# Reading a minibinder's interface with a Pricia sorting domain

The binder covers a patch of β-strands and adjoining loops, largely hydrophobic with charged residues around it, on the T9SS type A sorting domain-containing protein from Pricia. The target sequence may represent just one domain of that protein.

Target: MRIFYFSLFLLLTFTLTAQEPADFLNGRKLGTSEVKLYPNPTFGGVVNILTQANADKEITVYDVFGEVVLKDQINGKTLDVSRLAPGVYVLQISEGQQTITRKLVVK

Starting design, a 71-residue minibinder: DDDDEEARREARRIMRRLRRLLRRLKRRLRRAIRRFLAGEDEEKNARAIRRITRAIKVIKILLELFAEDLQ

Here is the predicted structure of the unmutated complex.
């Protein structure tokens, strides 16, 4: 019976963990042409996130392993990425009811 | 022009690295699942399954985003 209990526990744990990654992915919107991120690639410092609304934004940056490496709220277009090591990142941009996903290359 | 072609070459290099990492992570995931089901270090392997699954999803998103740039 031990394997049966572990299988049930794994299913419950996997469902909760999968919901966290699913929540991340469910907010993703590919191909939106009205959001610009520049410079990209960047050598660090500041990058610009240009949207039509130019409203307050919550920015979350993930590394290739899905760990949050930067989280910031900005009330304009500039995001400070000087703390990011060189690499490839996923940016999630939340503005109003819209969530947009972009890639960022830091060199 | 030359700048556009260099950007495409860089994107292709990044995608090759991401695909290699993806293959390595898929192998690690299979190992972690096998060990978990065999009762080996169950909590450690459960954590590994969760972390590797998350990484695989992010890498697939990155591959899609870079593929869009090459269209």
């Amino acid at each position: 019976m031990r394997i049966f209990y572990f299988s049930l526990f794994l299913l419950l744990t996997f469902t909760l963990t999968a919901q966290e990654p699913a929540d991340f992915l469910n907010g993703r919107k590919l191909g939106t042409s009205e959001v610009k991120l520049y410079p990209n690639p960047t050598f660090g410092g500041v990058v610009n996130i240009l949207t039509q609304a130019n409203a307050d934004k919550e920015i979350t940056v993930y590394d290739v392993f899905g760990e949050v490496v930067l989280k910031d709220q900005i009330n304009g277009k500039t995001l400070d990425v000087s703390r990011l090591a060189p690499g490839v990142y996923v940016l999630q941009i939340s503005e109003g009811q819209q969530t947009i996903t972009r890639k960022l290359v830091v060199k | 022009d030359d700048d556009d072609e260099e950007a495409r070459r860089e994107a292709r290099r990044i995608m090759r690295r991401l695909r290699r990492l993806l293959r390595r992570l898929k192998r690690r995931l299979r190992r972690a699942i096998r060990r978990f089901l065999a009762g080996e270090d169950e909590e450690k392997n459960a954590r590994a399954i969760r972390r590797i699954t998350r990484a695989i999803k992010v890498i697939k998103i990155l591959l899609e985003l870079f593929a869009e740039d090459l269209q």

All structures and binding effects here are computational predictions, with no experimental measurement behind them.

Helix 2 of the binder makes most of the starting contacts. Its A55, V58, L62 and F66 lie against the target's F65, V64, V88 and V105, respectively, while its R54, E64 and D69 form salt bridges with the target's E67, R28 and K103. From helix 1, I14 also reaches target V105.

Every swap is in the binder. Each mutant is built from and compared with the reference, the best design so far.

## R to E at position 50, E to D at 64, F to L at 66

What follows when helix 2 has a charge reversed and two side chains trimmed? The combination is predicted to be very damaging. R50 has no lasting target contact, but E64 pairs with target R28, and F66 rests on target V88, K103 and V105. The smaller replacements may fall short of those partners, though the mutant cannot be placed reliably and no swap can be singled out.

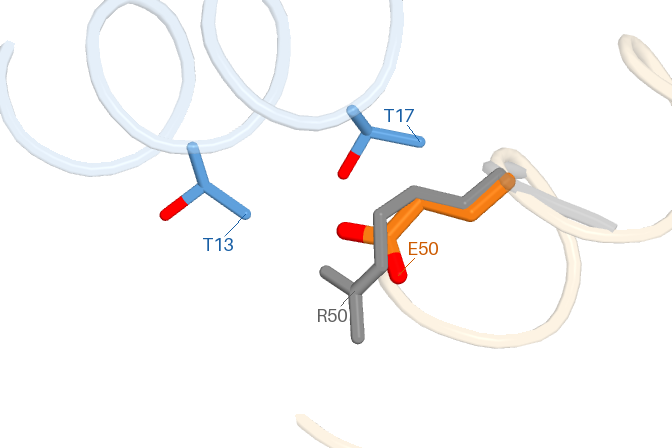
R to E at position 50, overlaid on the reference pose near target T13 and T17, with the old side chain gray, the new one orange and target residues blue. Throughout, dashed lines are the polar contacts of just the one model drawn; the text follows the consensus of the predictions, so the two can differ.

## R to N at position 54

Can asparagine stand in for this helix 2 arginine? Predicted binding is weaker. R54 lies over target G66 and forms a salt bridge with target E67, whereas the mutant finds no convincing placement. Asparagine is short and neutral, so the likely cost is both reach and charge pairing.

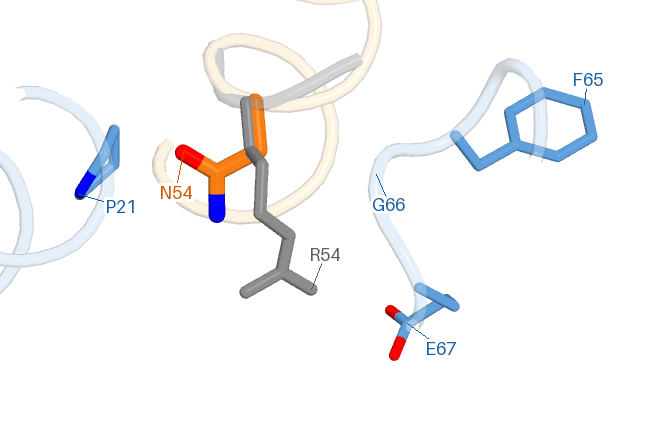
R to N at position 54, overlaid on the reference pose with target F65, G66 and E67.

## R to N at position 50, K to N at 57, V to P at 58

How does helix 2 fare with two asparagines and a proline? The set is predicted to be tolerated, with no clear gain. However, the binder docks differently. Position 57 leaves target L25, and position 58 leaves target F24, V64 and G66. The previously idle position 50 now hydrogen-bonds to target Q92 and T101 and leans on T99. This says little about whether helix-bending proline suits the original site, and the reference stays.

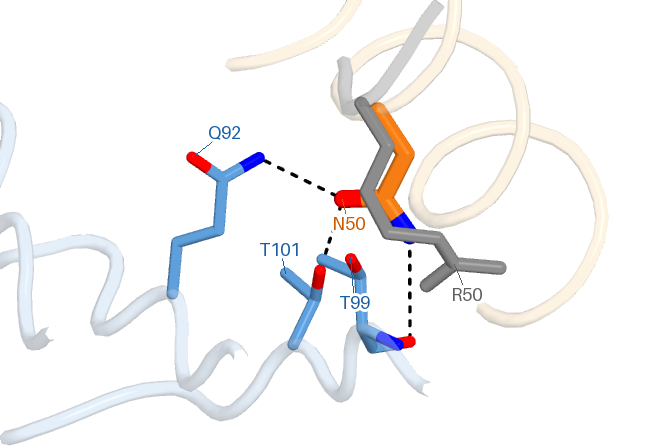
R to N at position 50, with the old binder overlaid on the mutant's pose near target Q92, T99 and T101.

## R to N at position 50

What does this helix 2 swap do alone? It is predicted to be damaging. No dependable pose emerges, so the previous mutant's hydrogen bonds cannot be assumed to recur. R50 holds no persistent target contact, and the contacts leave this loss unexplained.

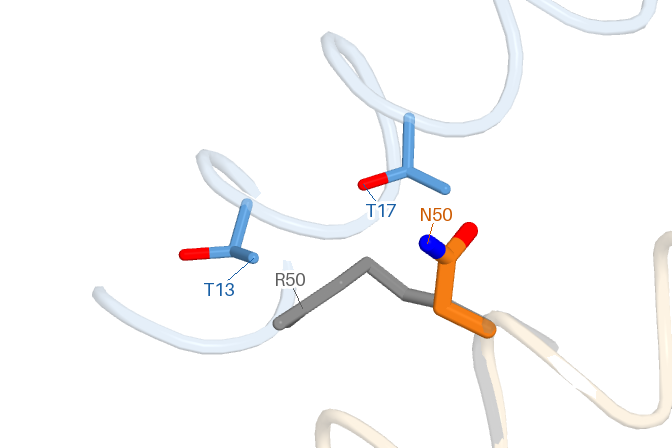
R to N at position 50, overlaid on the reference pose near target T13 and T17.

## L to F at position 62, E to F at 68, D to E at 69

What comes of two aromatic rings and a longer acid in helix 2? Predicted binding is about unchanged. Again the binder sits elsewhere. Position 62 trades target V88 and V90 for L8 and L12, in the target's hydrophobic N-terminal stretch. Position 69 trades its salt bridge with target K103 for contact with F4, and position 68 loses a faint touch on target L30. One greasy surface seems to substitute for another, and the reference is kept.

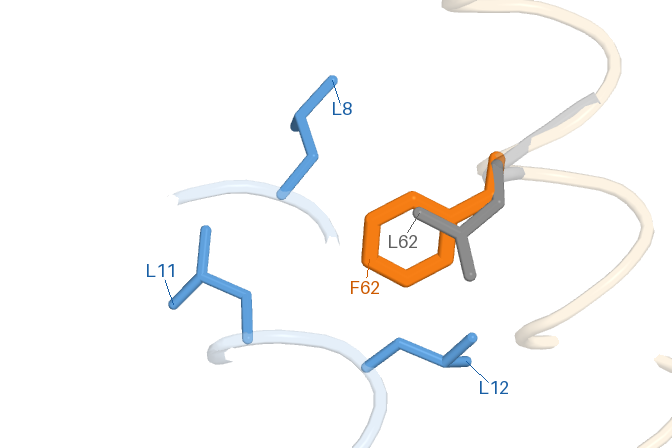
L to F at position 62, with the old binder overlaid on the mutant's pose near target L8, L11 and L12.

## T to P at position 53, L to M at 62, E to D at 64

Does helix 2 accept a proline alongside two conservative swaps? Predicted binding is much weaker. T53 makes no regular target contact, L62 sits on target V88 and V90, and E64 pairs with target R28. The mutant's placement is uncertain. Proline may distort the helix, or aspartate may be too short for the salt bridge, but the effects cannot be separated.

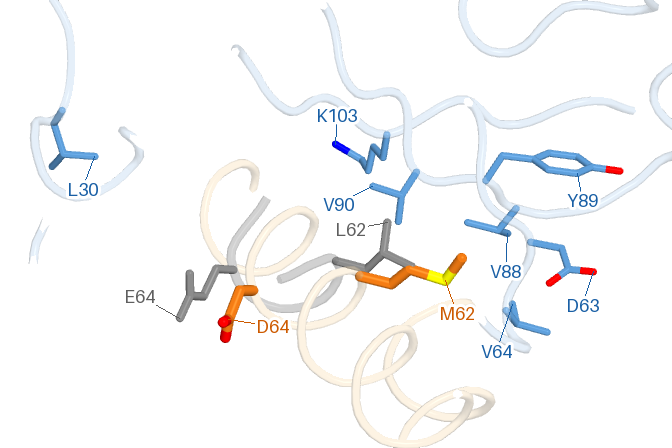
L to M at position 62 and E to D at 64, with target residues including L30, V88, V90 and K103.

## L to Y at position 21, R to T at 50, R to T at 54

What if helix 1 gains a tyrosine and two helix 2 arginines become threonines? These swaps are predicted to be highly damaging. L21 only grazes target V64 and F65, and R50 has no fixed partner, but R54 engages target G66 and E67. No trustworthy pose remains. Losing R54 probably contributes, since replacing it alone is also unfavorable.

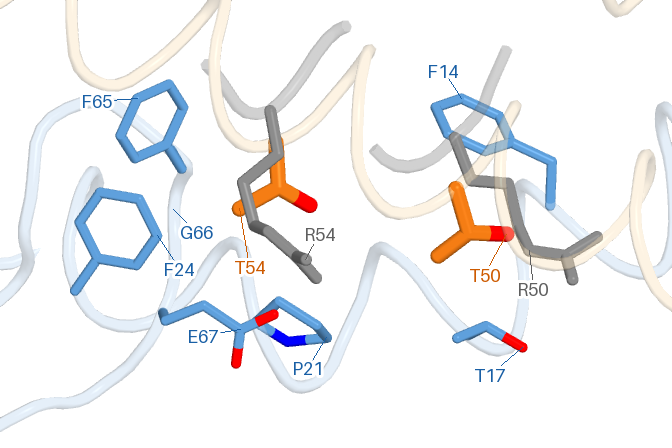
R to T at positions 54 and 50, with target residues including F65, G66 and E67.

## K to N at position 57, I to V at 59, E to A at 68

How do three smaller side chains affect helix 2? Predicted binding is weaker. In the reference, K57 lies against target L25, while I59 and E68 just skim target V64 and L30, respectively. The mutant has no well-defined position on the target. Several small packing losses may add up, though none is tested separately.

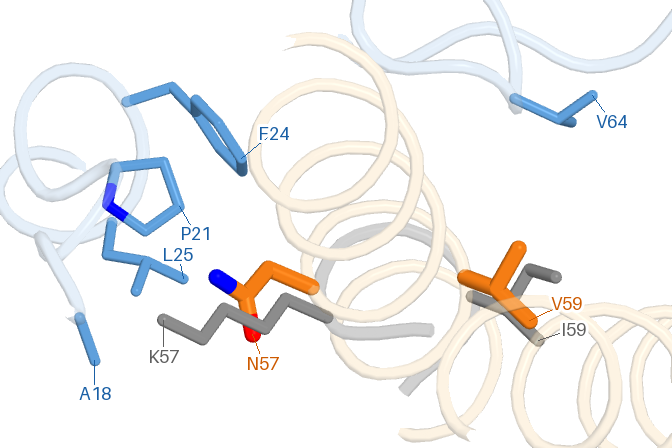
K to N at position 57 and I to V at 59, with target residues including F24, L25 and V64.

## E to H at position 10

Can histidine replace this helix 1 glutamate? The swap is predicted to be damaging. E10 makes only glancing contact with target K107, yet the mutant loses any reliable placement. Histidine's ring may fit poorly beside the lysine, but such a faint contact explains little.

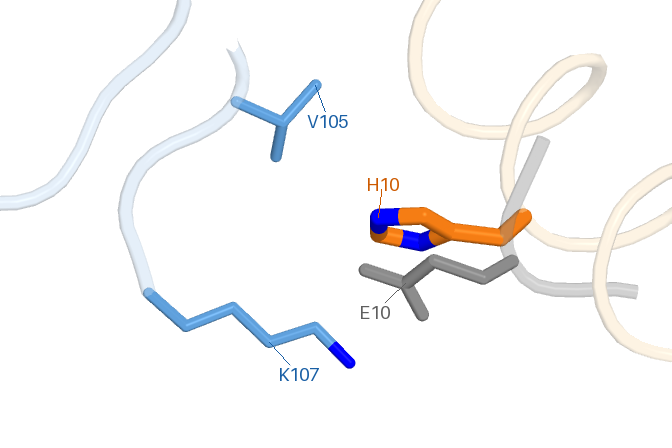
E to H at position 10, with target V105 and K107.

## A to S at position 11, V to M at 58, E to Q at 68

What happens with a serine in helix 1 and a methionine and a glutamine in helix 2? The combination is predicted to be advantageous, and it becomes the reference. Neither S11 nor Q68 holds onto the target, and the light touch from position 68 to target L30 disappears. M58 keeps valine's contacts with target V64 and G66, gives up F24, and reaches Y62 and V90.

The binder also moves somewhat: its L62 gains target V64, while its K57 and I61 release target L25 and F24, respectively. Methionine's long, flexible chain plausibly anchors it better on the strands, although that swap is not isolated.

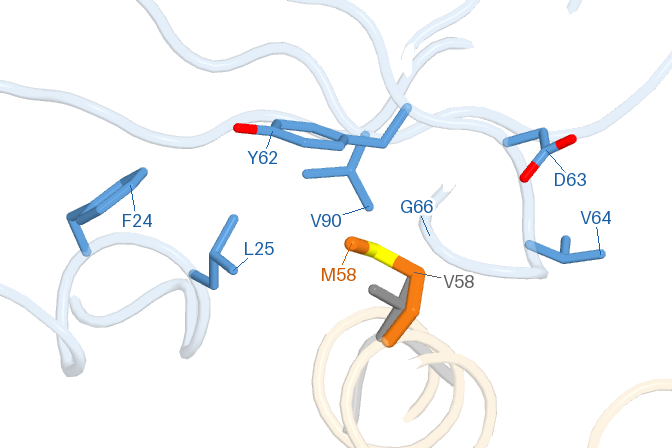
V to M at position 58, with target residues including F24, Y62, V64, G66 and V90.

## E to Q at position 10, R to Q at 51, I to F at 61

What is the effect of neutralizing a charge on each helix and adding a ring to helix 2? Predicted binding is weaker. In the current reference, E10 and R51 form salt bridges with target K107 and E67, respectively, and I61 brushes target V90. The mutant docks another way, with Q10 against target R2, Q51 just reaching target E20, and F61 unengaged. Losing the charge pairs together may loosen the earlier arrangement.

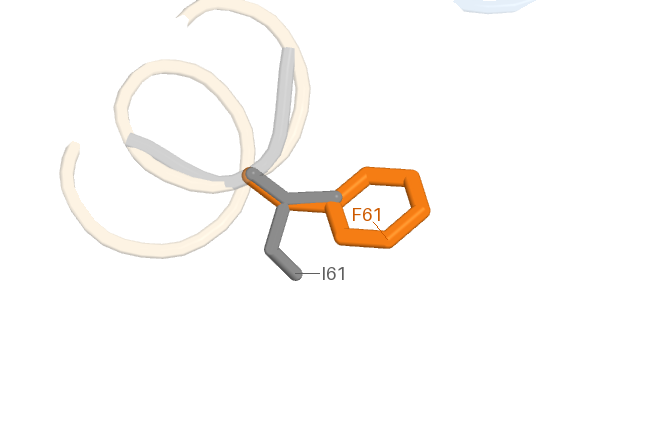
I to F at position 61, with the old binder overlaid on the mutant's pose and no target residue near enough to draw.

## F to L at position 36

What does exchanging an aromatic for leucine do in helix 1? Predicted binding is much stronger, and this mutant is the new reference. Neither side chain has a sustained target contact, so direct contacts cannot explain the gain. The binder's position adjusts, perhaps because leucine changes how its helices sit together.

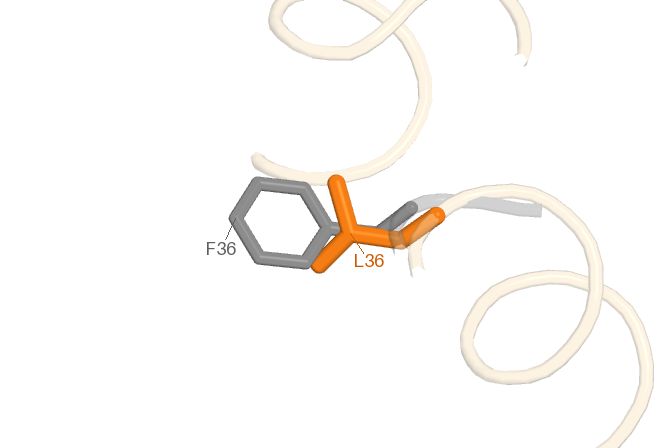
F to L at position 36, with no target residue near enough to draw.

## E to M at position 10, A to N at 55, D to E at 69

How does the design take a methionine in helix 1 with two larger polar residues in helix 2? The result is predicted to be severely damaging. E10 now only brushes target K107, A55 nestles against target F65, and D69 pairs with target K103. The mutant cannot be docked with confidence. Asparagine may crowd the phenyl ring, and glutamate may misplace the charge, but neither is tested alone.

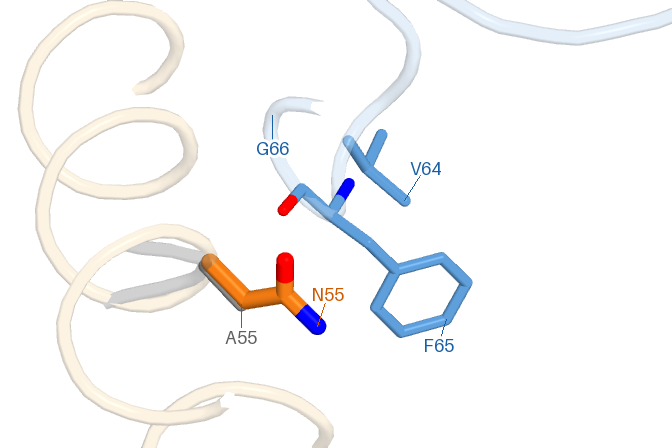
A to N at position 55, overlaid on the reference pose with target V64, F65 and G66.

## F to Q at position 66

Can a polar amide do the job of this helix 2 ring? Predicted binding is far weaker. F66 covers target V88, K103 and V105, whereas Q66 offers just a hydrogen bond to K103. Elsewhere, binder R54 gains a hydrogen bond to the backbone of target F65 and binder L65 meets target T101, but binder L21 loses target F65. The new contacts apparently cannot repay the loss of hydrophobic cover over the valines.

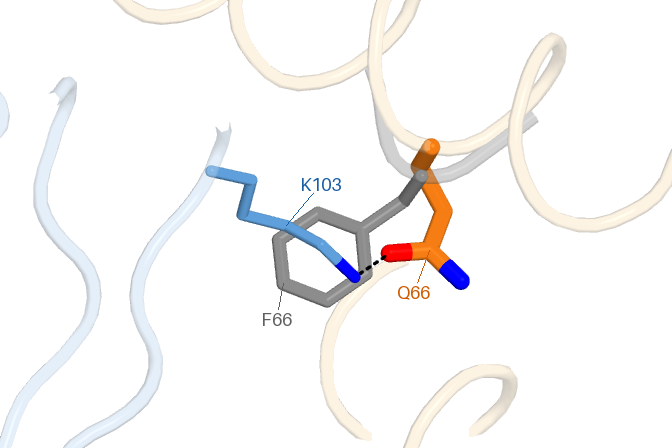
F to Q at position 66, with the old binder overlaid on the mutant's pose beside target K103.

## E to Q at position 10

What happens when this helix 1 residue keeps its shape but loses its charge? The swap is predicted to be tolerated, with binding about level, so the reference stays. E10 lightly touches target K107, and Q10 similarly skims target P41, V105 and K107. The charge seems dispensable in this reference. Histidine's poorer showing, in an earlier one, may reflect shape.

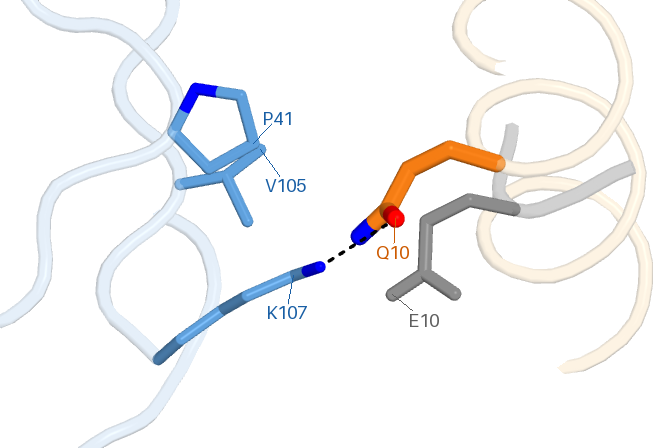
E to Q at position 10, with target P41, V105 and K107.

## L to Q at position 21, A to R at 55, L to N at 62

What if three nonpolar residues across both helices turn polar? This is predicted to be very damaging. L21 and A55 both rest on target F65, and L62 covers target V64, V88 and V90. No credible pose survives. Burying amides and a bulky charge against this oily surface is probably costly, though each swap's share is unknown.

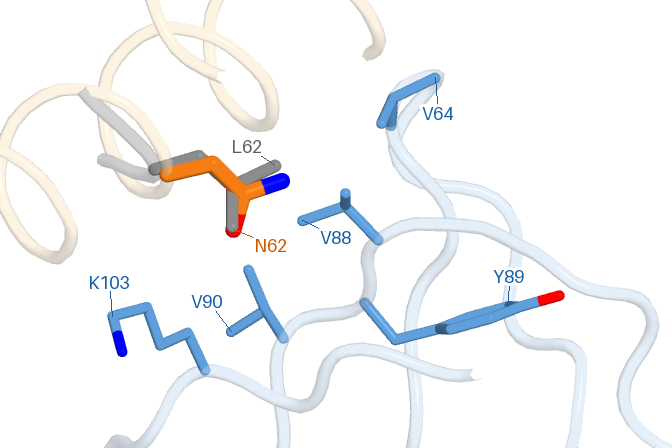
L to N at position 62, overlaid on the reference pose with target residues including V64, V88 and V90.

## E to A at position 42, K to N at 57, L to M at 62

What do alanine, asparagine and methionine bring to helix 2? Predicted binding is stronger, and all three swaps enter the reference. Positions 42 and 57 lack stable target contacts before and after. M62 retains target V64, V88 and V90 and adds Y89, so its reach is a plausible, unproven source of the gain. The swaps at 57 and 62 each appear earlier in unfavorable mutants, which shows why a group's result cannot be assigned to each member.

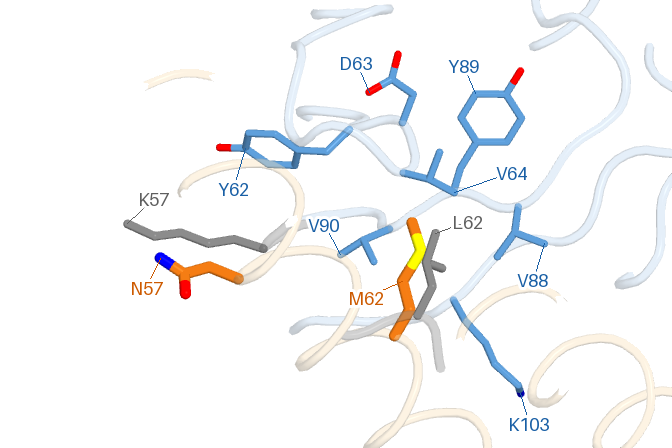
L to M at position 62 and K to N at 57, with target residues including V64, V88, Y89 and V90.

## M to V at position 62

Will a compact hydrophobic residue serve at this helix 2 site? The swap is predicted to be damaging. M62 lies firmly on target V64, V88, Y89 and V90, but V62 loses Y89 and scarcely reaches the rest. Binder I59 picks up target V64, apparently without making up the difference. The site seems to need length as well as hydrophobicity.

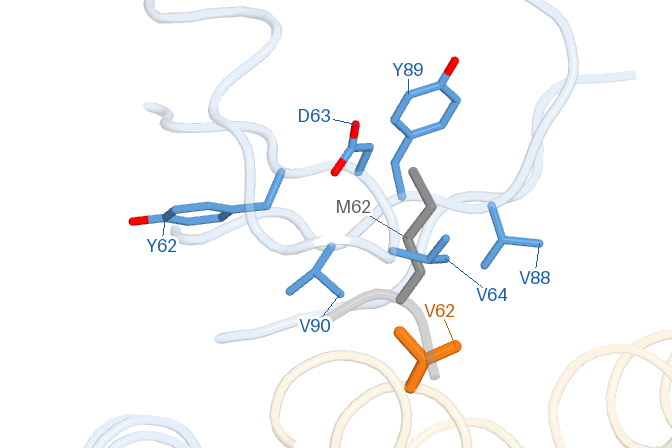
M to V at position 62, with target residues including V64, V88, Y89 and V90.

## R to W at position 51, L to E at 65, Q to Y at 68

How does helix 2 respond to two large aromatics and an acid? Predicted binding is much weaker. W51 settles against target F65, which R51 only grazes. E65 keeps leucine's contact with target K103, adds R102 and forms a salt bridge with R28. Y68 also meets target R28, where Q68 has no partner. Yet the binder shifts, and its L21 loses target F65. Tryptophan may displace that leucine, but the contacts do not fully explain so large a loss.

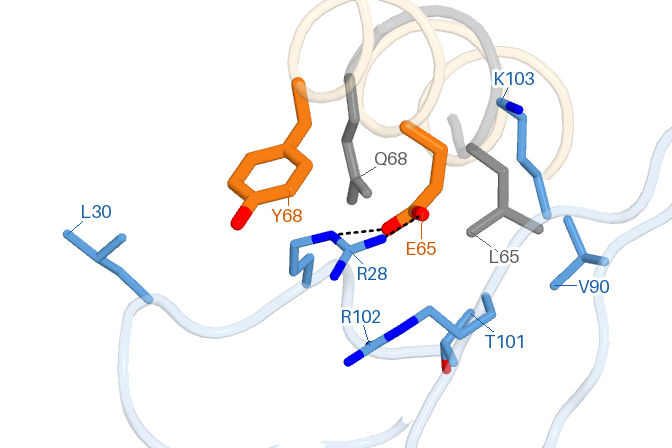
L to E at position 65 and Q to Y at 68, with target residues including R28, R102 and K103.

## The resulting design

The best design carries A to S at position 11, F to L at 36, E to A at 42, K to N at 57, V to M at 58, L to M at 62 and E to Q at 68. Its predicted binding is much stronger than the starting design's, and its interface is modelled with confidence.

Final design: DDDDEEARRESRRIMRRLRRLLRRLKRRLRRAIRRLLAGEDAEKNARAIRRITRAINMIKIMLELFAQDLQ

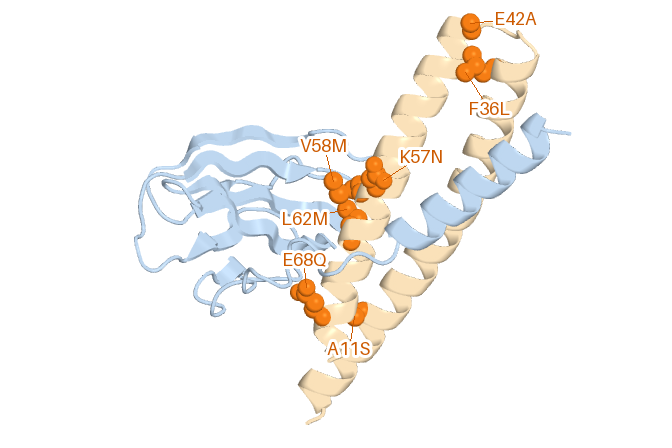
The final complex, with the target pale blue, the binder pale orange and side chains that differ from the start as orange spheres.

## What this target wants from a binder

The predictions favor a hydrophobic stripe along helix 2, with long, flexible methionines at 58 and 62 spanning the target's Y62, V64 and V88 to V90. They favor phenylalanine at 66 over target V88, K103 and V105, with the binder's I14 and L65 alongside. The binder's L21 and small A55 cover target F65, though neither is tested alone.

Charge pairs border this stripe. Binder R54 with target E67 has the clearest support, binder D69 stays paired with target K103, and binder E10 meets target K107, although glutamine is tolerated there in an earlier reference. Away from the interface, leucine is strongly preferred to phenylalanine at 36.

The predictions argue against polar residues in the stripe, valine at 62, histidine at 10, and asparagine alone at 50 or 54. They also caution against adding contacts for their own sake, since new hydrogen bonds and salt bridges can accompany much weaker predicted binding when existing hydrophobic packing is lost.